The target was a bacterial DUF995 domain-containing protein, with this sequence: MKRMLLASAILALSAGAALADNLAGYYGNTVVITAPDGKVTKSKVNADKSYSSVLPDGTTTQGTWAWKDDKTACFTQVTPAPAADQAPACFAIDAHKVGDSWSTKTPDGKAEIKYSLVAG

The starting binder was a nanobody: QVQLVESGGGSVQAGGSLRLSCAASGSTLSNISMGWYRQAPGKQRELVAAISTGGITNYADFVKGRFTISRDNAKNTVYLQMNSLKPEDTAVYYCKATYYVPLVTAVRFDYWGQGTQVTVSS

Modelled complex:
């Protein structure tokens, strides 16, 4: 009988420091994103590499994501089909947990985009 | 303040070449998509080429291998090498920068340059 060499559990010690998954707190949860005009989008980013968003008008976008490097994830829209000029969007990802709130500025520095991570 | 400044336009005979440049300033433009659009008189502005921060490119079908987009991220500058130019390429060429809201691909901010004229004589 083969011993199943699922020795990956044994090896958790050797690779543990390289497992900083900055999206881990997002899986199974919802990011509430408030645009400068006050409109709210709700996004889910999933461990299976899918993501979805519900826009302020109730319509949905869906797609996939992947790591570009240990801190940057790229998001590819699938549904609806992306615009002809739409390249994958890549972001530096900070780790968060349920109950966190944070903000970023728009590229021109003139407005804030607000985020909160909520359960479910 | 985000600013996009195009340069490199001008007049050229059919079959010639031009290289357009678009310099982005405002220090917050890392991790954005950049691209070139053109508008001929009486026509709608149309995509020519786009490039992501990671170098993923997209070209309009009419380019047919004649143009090449490239990016120097250290200078926040995008280039359009235009070869085998035709009279129908005559247009104002605009640089565009697009920022996508993190975790949401459907919400974005667009920034446009003032445009540079390209004129191709037969």
């Amino acid at each position: 009988m083969k011993r199943m060499l699922l020795a990956s559990a044994i090896l958790a010690l050797s690779a543990g420091a390289a497992l900083a998954d900055n999206l881990a707190g997002y899986y199974g949860n919802t990011v509430v994103i408030t645009a400068p005009d006050g409109k709210v989008t709700k996004s889910k980013v999933n461990a299976d590499k899918s993501y979805s968003s519900v826009l302020p008008d109730g319509t949905t976008t869906q797609g996939t994501w992947a790591w570009k490097d240990d801190k940057t994830a790229c998001f590819t829209q699938v549904t609806p089909a992306p615009a002809a000029d739409q390249a994958p969007a890549c972001f530096a990802i900070d780790a968060h947990k349920v109950g966190d709130s944070w903000s970023t500025k728009t590229p021109d520095g003139k407005a804030e985009i607000k985020y909160s991570l909520v359960a479910g | 303040q985000v600013q996009l400044v195009e340069s490199g336009g001008g007049s050229v005979q059919a079959g010639g070449s031009l290289r357009l440049s678009c310099a982005a300033s405002g220090s917050t433009l890392s991790n954005i998509s950049m691209g070139w659009y053109r508008q001929a008189p009486g026509k709608q502005r149309e995509l020519v080429a786009a490039i992501s921060t990671g170098g993923i490119t997209n070209y309009a079908d009419f380019v047919k291998g004649r143009f090449t987009i490239s990016r120097d991220n250290a200078k926040n500058t995008v280039y359009l090498q235009m070869n085998s130019l035709k009279p129908e390429d005559t247009a104002v060429y605009y640089c565009k920068a697009t920022y996508y809201v993190p975790l949401v691909t459907a919400v974005r901010f667009d920034y446009w340059g003032q445009g540079t004229q390209v004129t191709v004589s037969s």

The site was built mainly from the target's strands and loops. It offered nonpolar and aromatic side chains, including Y26, V31, I33, F75 and F91, along with one loop carrying the acidic D85 and another carrying P107. The nanobody's third binding loop, CDR3, lay against the strands, while its Y37, K96 and R108 met the target's D85.

All structures and binding outcomes described here were computed, not measured. Residues are numbered sequentially along each chain, without an antibody numbering scheme.

## Round 1: R108→H

The binder swap R108→H left predicted binding about the same. Arginine had formed a salt bridge with the target's D85, whereas the shorter, mostly uncharged histidine made no lasting contact. That bridge seemed dispensable, perhaps because the binder's K96 also paired with D85. Only gains were carried forward, so the starting design remained the running best.

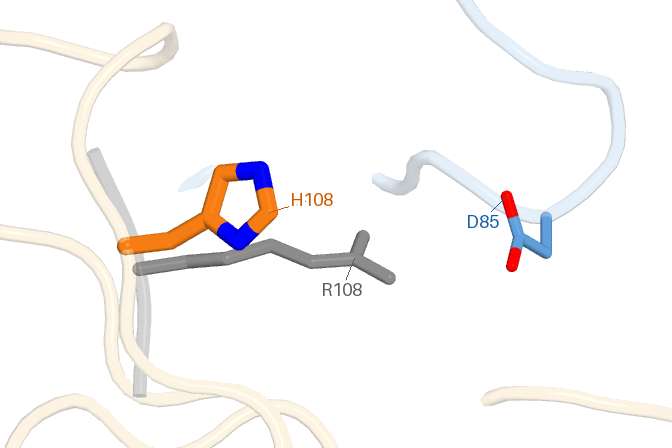
R108→H beside the target's D85, with the old side chain in gray, the new one in orange and the target residue in blue. In every panel, a dashed line is a polar contact in that particular model; the text goes by what most predictions agree on, which may be fewer bonds.

## Round 2: L103→G

L103→G caused a large predicted loss. Leucine had rested against the target's Y26, V31 and F75, with its backbone hydrogen-bonded to S43. With glycine, the binder could not be placed reliably. Removing the side chain probably took away a hydrophobic anchor and loosened the loop.

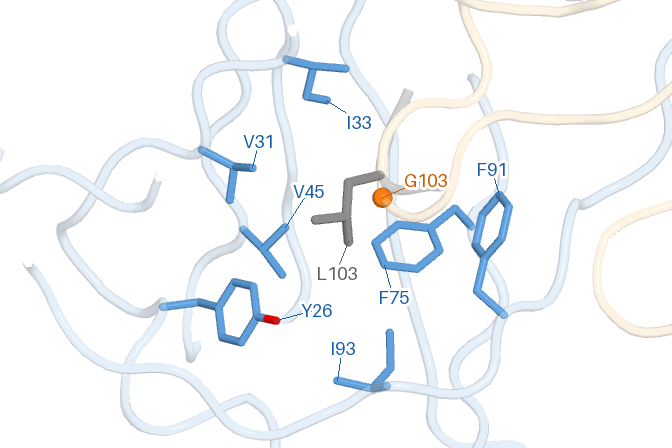
L103→G among the target's Y26, V31, F75 and neighbors.

## Round 3: I56→V + Y99→F + L103→R

Together, I56→V + Y99→F + L103→R gave a predicted loss. Binder I56 had touched target P88, binder Y99 had touched target P107, and L103 had occupied the hydrophobic patch. The new binding arrangement was uncertain. Putting a charge in that patch was a plausible cause, but this round could not separate the swaps.

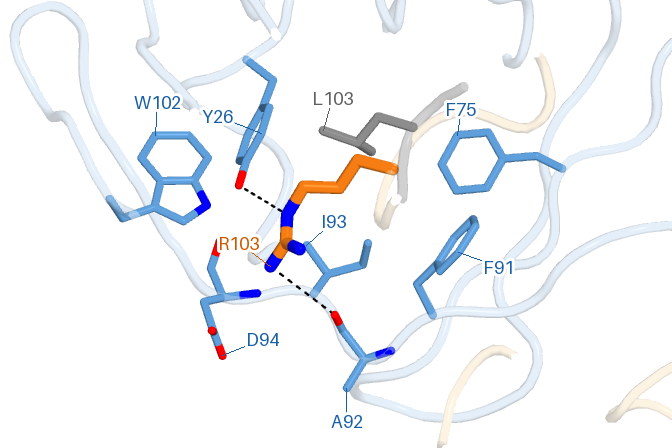
L103→R near the target's Y26, F75 and F91.

## Round 4: V104→A

V104→A produced a predicted gain and became the running best. Alanine kept valine's contacts with the target's I33 and T41. Nearby in CDR3, P102 gained a backbone hydrogen bond to target Y115, and L103 met the same ring. Binder T105 picked up target F91 while giving up its packing against Y51 and F75 and its hydrogen bond to Q77. The smaller side chain may have let the loop settle more favorably.

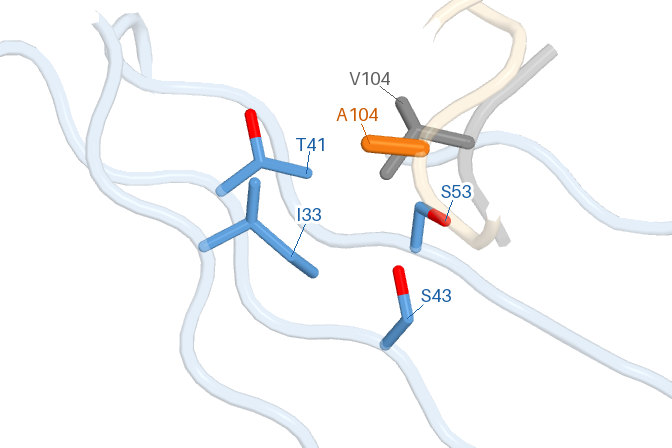
V104→A with the target's I33, T41, S43 and S53.

## Round 5: Y99→E + P102→A

A large predicted loss followed Y99→E + P102→A. The tyrosine had leaned on the target's P107, and the proline had engaged its F91 and Y115. No dependable model of the new complex emerged. Either the missing aromatic ring or the loss of proline's rigidity could have unsettled CDR3.

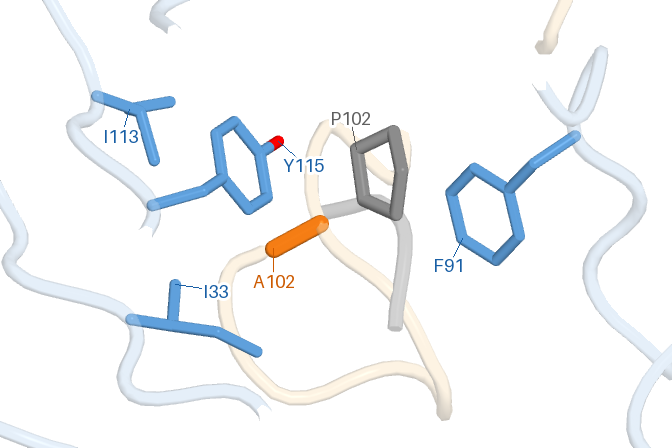
P102→A beside the target's I33, F91, I113 and Y115.

## Round 6: I56→T

I56→T, in CDR2, made little predicted difference. Isoleucine had lain against the target's P88, and the smaller, more polar threonine did not hold that contact, suggesting that it contributed little.

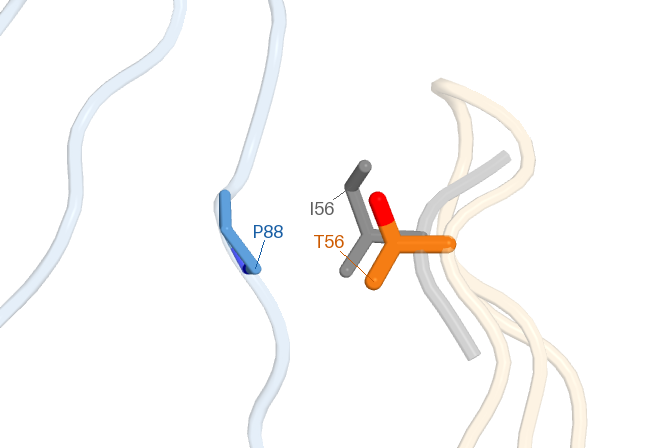
I56→T next to the target's P88.

## Round 7: N31→D + Y99→F

With N31→D + Y99→F, the prediction stayed level. In CDR1, asparagine had only grazed the target's C90 and F91, and aspartate found no regular partner. Phenylalanine preserved the contact with target P107, so tyrosine's hydroxyl appeared unnecessary for it. Binder A50 also came against target D85.

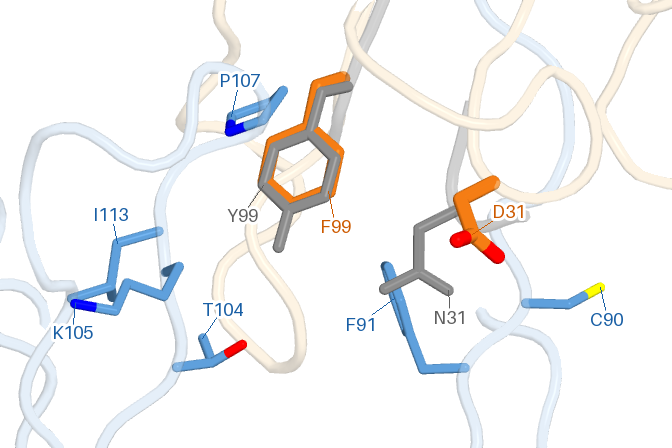
N31→D + Y99→F with target residues including C90, F91 and P107.

## Round 8: F109→Y

F109→Y was predicted to be neutral. This CDR3 ring had contacted the target's T106 and P107, and as tyrosine it kept only P107. The added hydroxyl found no hydrogen bond across the interface.

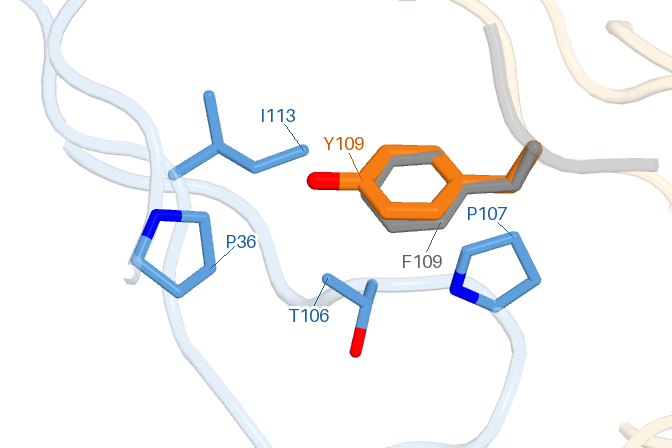
F109→Y near the target's P36, T106, P107 and I113.

## Round 9: I56→V

I56→V brought no appreciable predicted change. Valine, a carbon smaller but still branched and nonpolar, continued to touch the target's P88. A new hydrogen bond from binder S27 to the backbone of target P107 came with no net benefit.

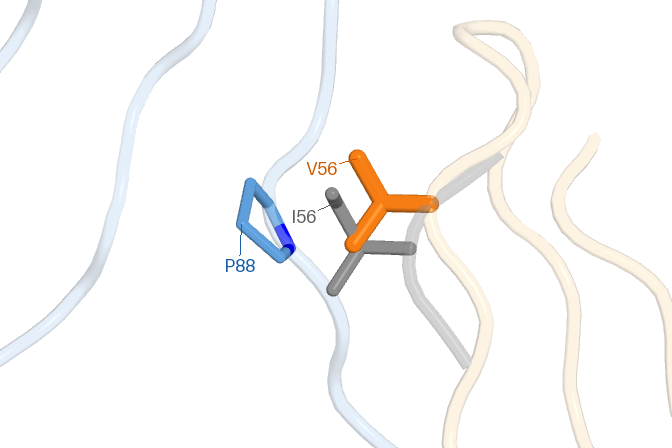
I56→V beside the target's P88.

## Round 10: I56→V + L103→T + A106→P

I56→V + L103→T + A106→P led to a large predicted loss. The original residues had met the target's P88, hydrophobic patch and L55, respectively, but the new complex was too uncertain to read. Since I56→V alone had been tolerated, suspicion fell on CDR3. Threonine may have been too small and polar for the patch, or proline may have distorted the loop.

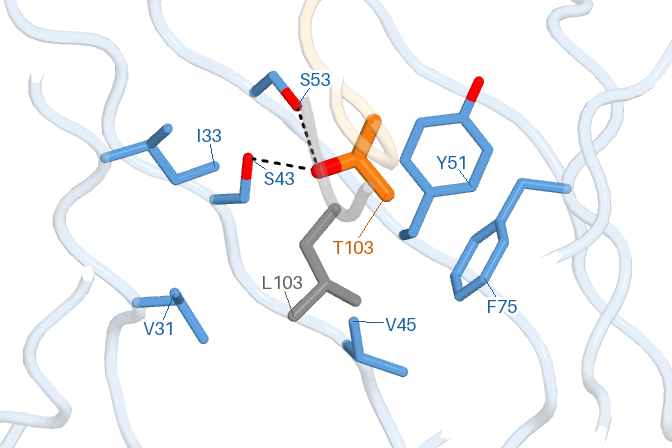
L103→T among the target's V31, I33, S43, F75 and neighbors.

## Round 11: I32→L

I32→L gave a predicted gain and joined V104→A in the running best. Neither side chain at this CDR1 position held a contact with the target. Elsewhere, binder A50 met target D85, and the backbone of binder T105 gained a hydrogen bond to target Y51. The benefit was probably indirect, perhaps through packing that supported the binding loops.

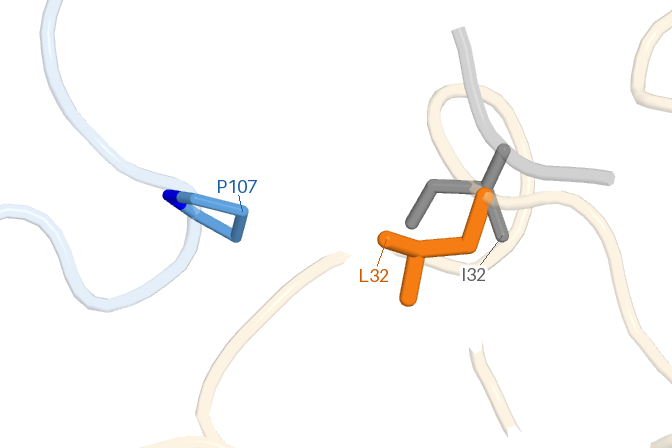
I32→L shown with the target's P107.

## Round 12: A106→G

Predicted binding held steady after A106→G. Alanine's methyl group had sat against the target's L55, while glycine only brushed L55, T61 and Q77. Binder T105 lost its backbone hydrogen bond to target Y51 but reached F75, and binder V107 reached target T41. These changes may have cancelled out.

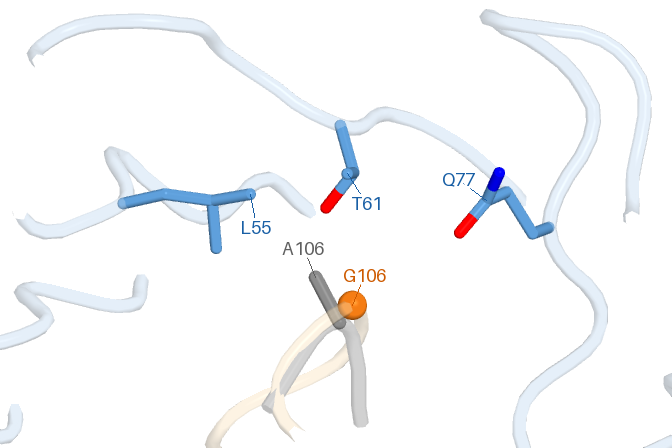
A106→G near the target's L55, T61 and Q77.

## Round 13: T53→L + P102→K + T105→S

T53→L + P102→K + T105→S resulted in a predicted loss. Position 53 lost its faint contact with the target's C90. Lysine retained proline's target partners, F91 and Y115, and added a hydrogen bond to the backbone of A92. Serine, however, lost threonine's hydrogen bonds to target Y51 and only skimmed F91. The binder's L47, A50 and L103 also parted from the target's A84, D85 and Y115, respectively. These losses apparently outweighed the new bond, though no single swap could be blamed.

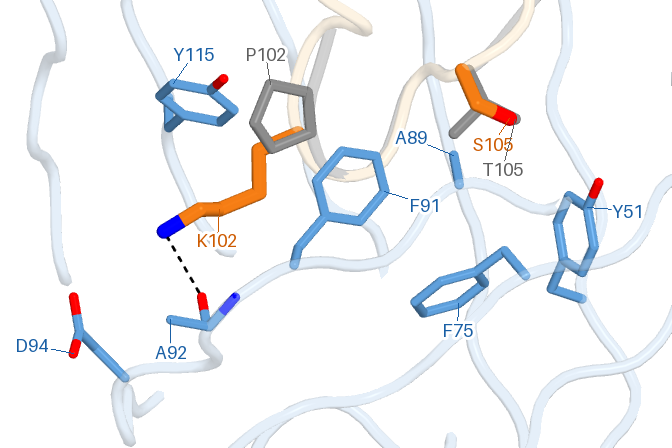
P102→K + T105→S with target residues including Y51, F91, A92 and Y115.

## Round 14: S52→G

S52→G yielded a predicted gain and was carried forward. Serine had lightly touched the target's A87 and P88, and glycine grazed only A87. Its CDR2 neighbor T53, however, now formed a hydrogen bond to the backbone of target C90. Glycine's small size or backbone freedom may have allowed that approach.

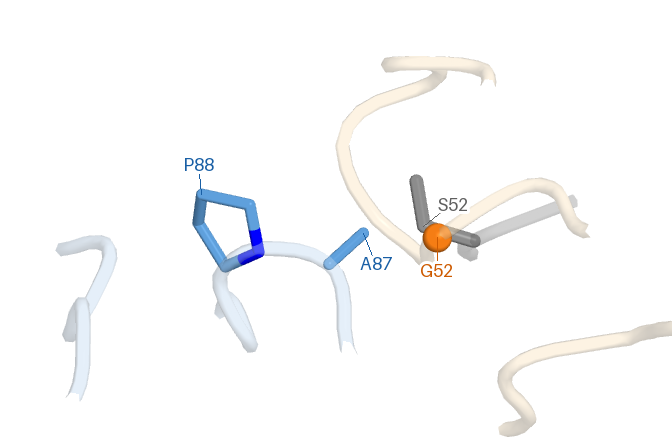
S52→G beside the target's A87 and P88.

## Round 15: Y111→S

Y111→S scarcely moved the prediction. Removing this ring at the end of CDR3 ended its contact with the target's P107, and binder V2 lost touch with target D108. Both contacts appeared expendable.

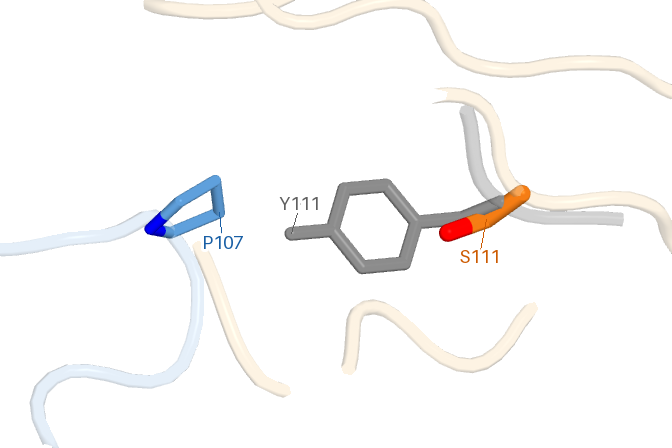
Y111→S next to the target's P107.

## Round 16: T28→I + I56→T + F109→Y

A predicted gain came from T28→I + I56→T + F109→Y, and all three entered the running best. Position 28 in CDR1 had no stable target contact before or after. T56 met the target's A87 as well as P88, and Y109 brushed target P36 and I113, where phenylalanine had by then only grazed P36. The latter two swaps had each been neutral in an earlier design, but T28→I was never tried alone. These modest contact changes did not explain the gain.

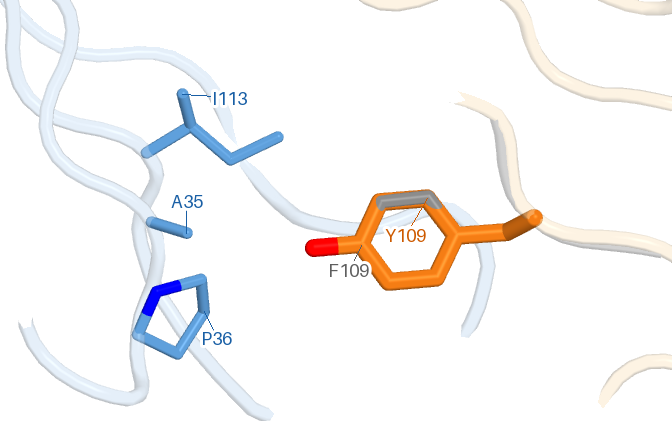
F109→Y with the target's A35, P36 and I113.

## Round 17: L103→R

On its own, L103→R gave a predicted loss. Arginine kept the target's Y26 and F75 and the backbone hydrogen bond to S43, and it reached V45, but it lost V31 and Y115. Around it, binder P102 lost its hydrogen bond to target Y115, binder A104 left target I33, and binder V101 shifted from target I113 to I33. New contacts with the target's Q77 and T61 did not compensate. A charged group probably suited these nonpolar surroundings poorly.

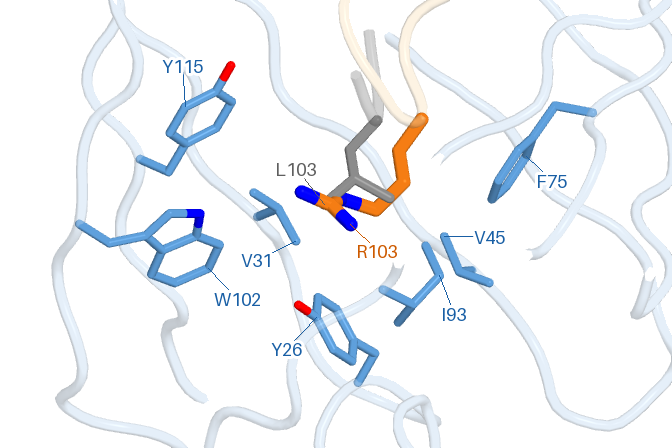
L103→R among the target's Y26, V31, V45, F75 and neighbors.

## Round 18: S27→T + L103→F

S27→T + L103→F delivered a predicted gain and became the running best. In CDR1, serine's packing against target P107 gave way to a hydrogen bond from threonine to that residue's backbone. Phenylalanine kept all of leucine's contacts and added the target's L23, I33, V45, F91 and I93, although binder T105 lost its packing against target F91. Fuller coverage of the hydrophobic patch was a likely contributor, but neither swap was tested separately.

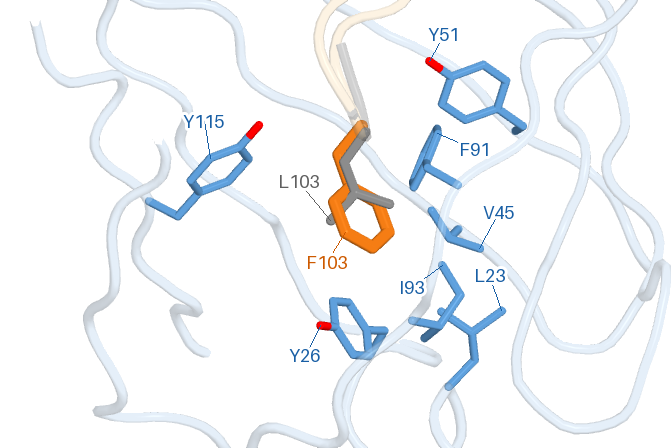
L103→F with target residues including L23, Y26, V45, F91 and I93.

## The resulting design

The overall best was the design from round 18, a large predicted gain over the start, with a confidently modelled interface. It carried S27→T + T28→I + I32→L + S52→G + I56→T + L103→F + V104→A + F109→Y.

Its sequence was: QVQLVESGGGSVQAGGSLRLSCAASGTILSNLSMGWYRQAPGKQRELVAAIGTGGTTNYADFVKGRFTISRDNAKNTVYLQMNSLKPEDTAVYYCKATYYVPFATAVRYDYWGQGTQVTVSS

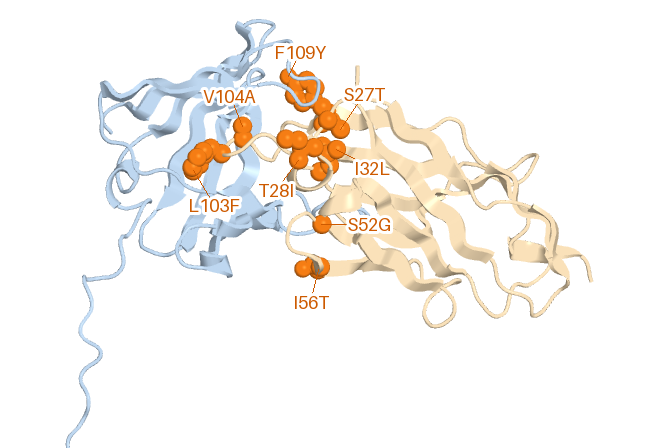
The whole final complex, with the target in pale blue, the binder in pale orange and the side chains that differ from the start as orange spheres.

## What the predictions favored

The predictions favored a large nonpolar side chain at binder position 103, facing the target's Y26, V31 and F75. Leucine served, and phenylalanine reached more of the patch in the best design. Next to it, alanine was preferred to valine at 104. The best design also retained P102 against target F91 and Y115, and T105 hydrogen-bonded to target Y51, although these two positions were changed only in combinations.

Outside CDR3, the predictions favored leucine at 32 and glycine at 52, probably for how they positioned other residues. The binder's Y37 and K96 still held the target's D85 but were never varied, and either tyrosine or phenylalanine at 99 could cover target P107. Positions 56, 108, 109 and 111 tolerated the swaps tried there.

The clearest choices to avoid were glycine and arginine at 103. Threonine at 103, glutamate at 99, alanine or lysine at 102, serine at 105, proline at 106 and leucine at 53 warranted caution, since each appeared only in a combination with a predicted loss.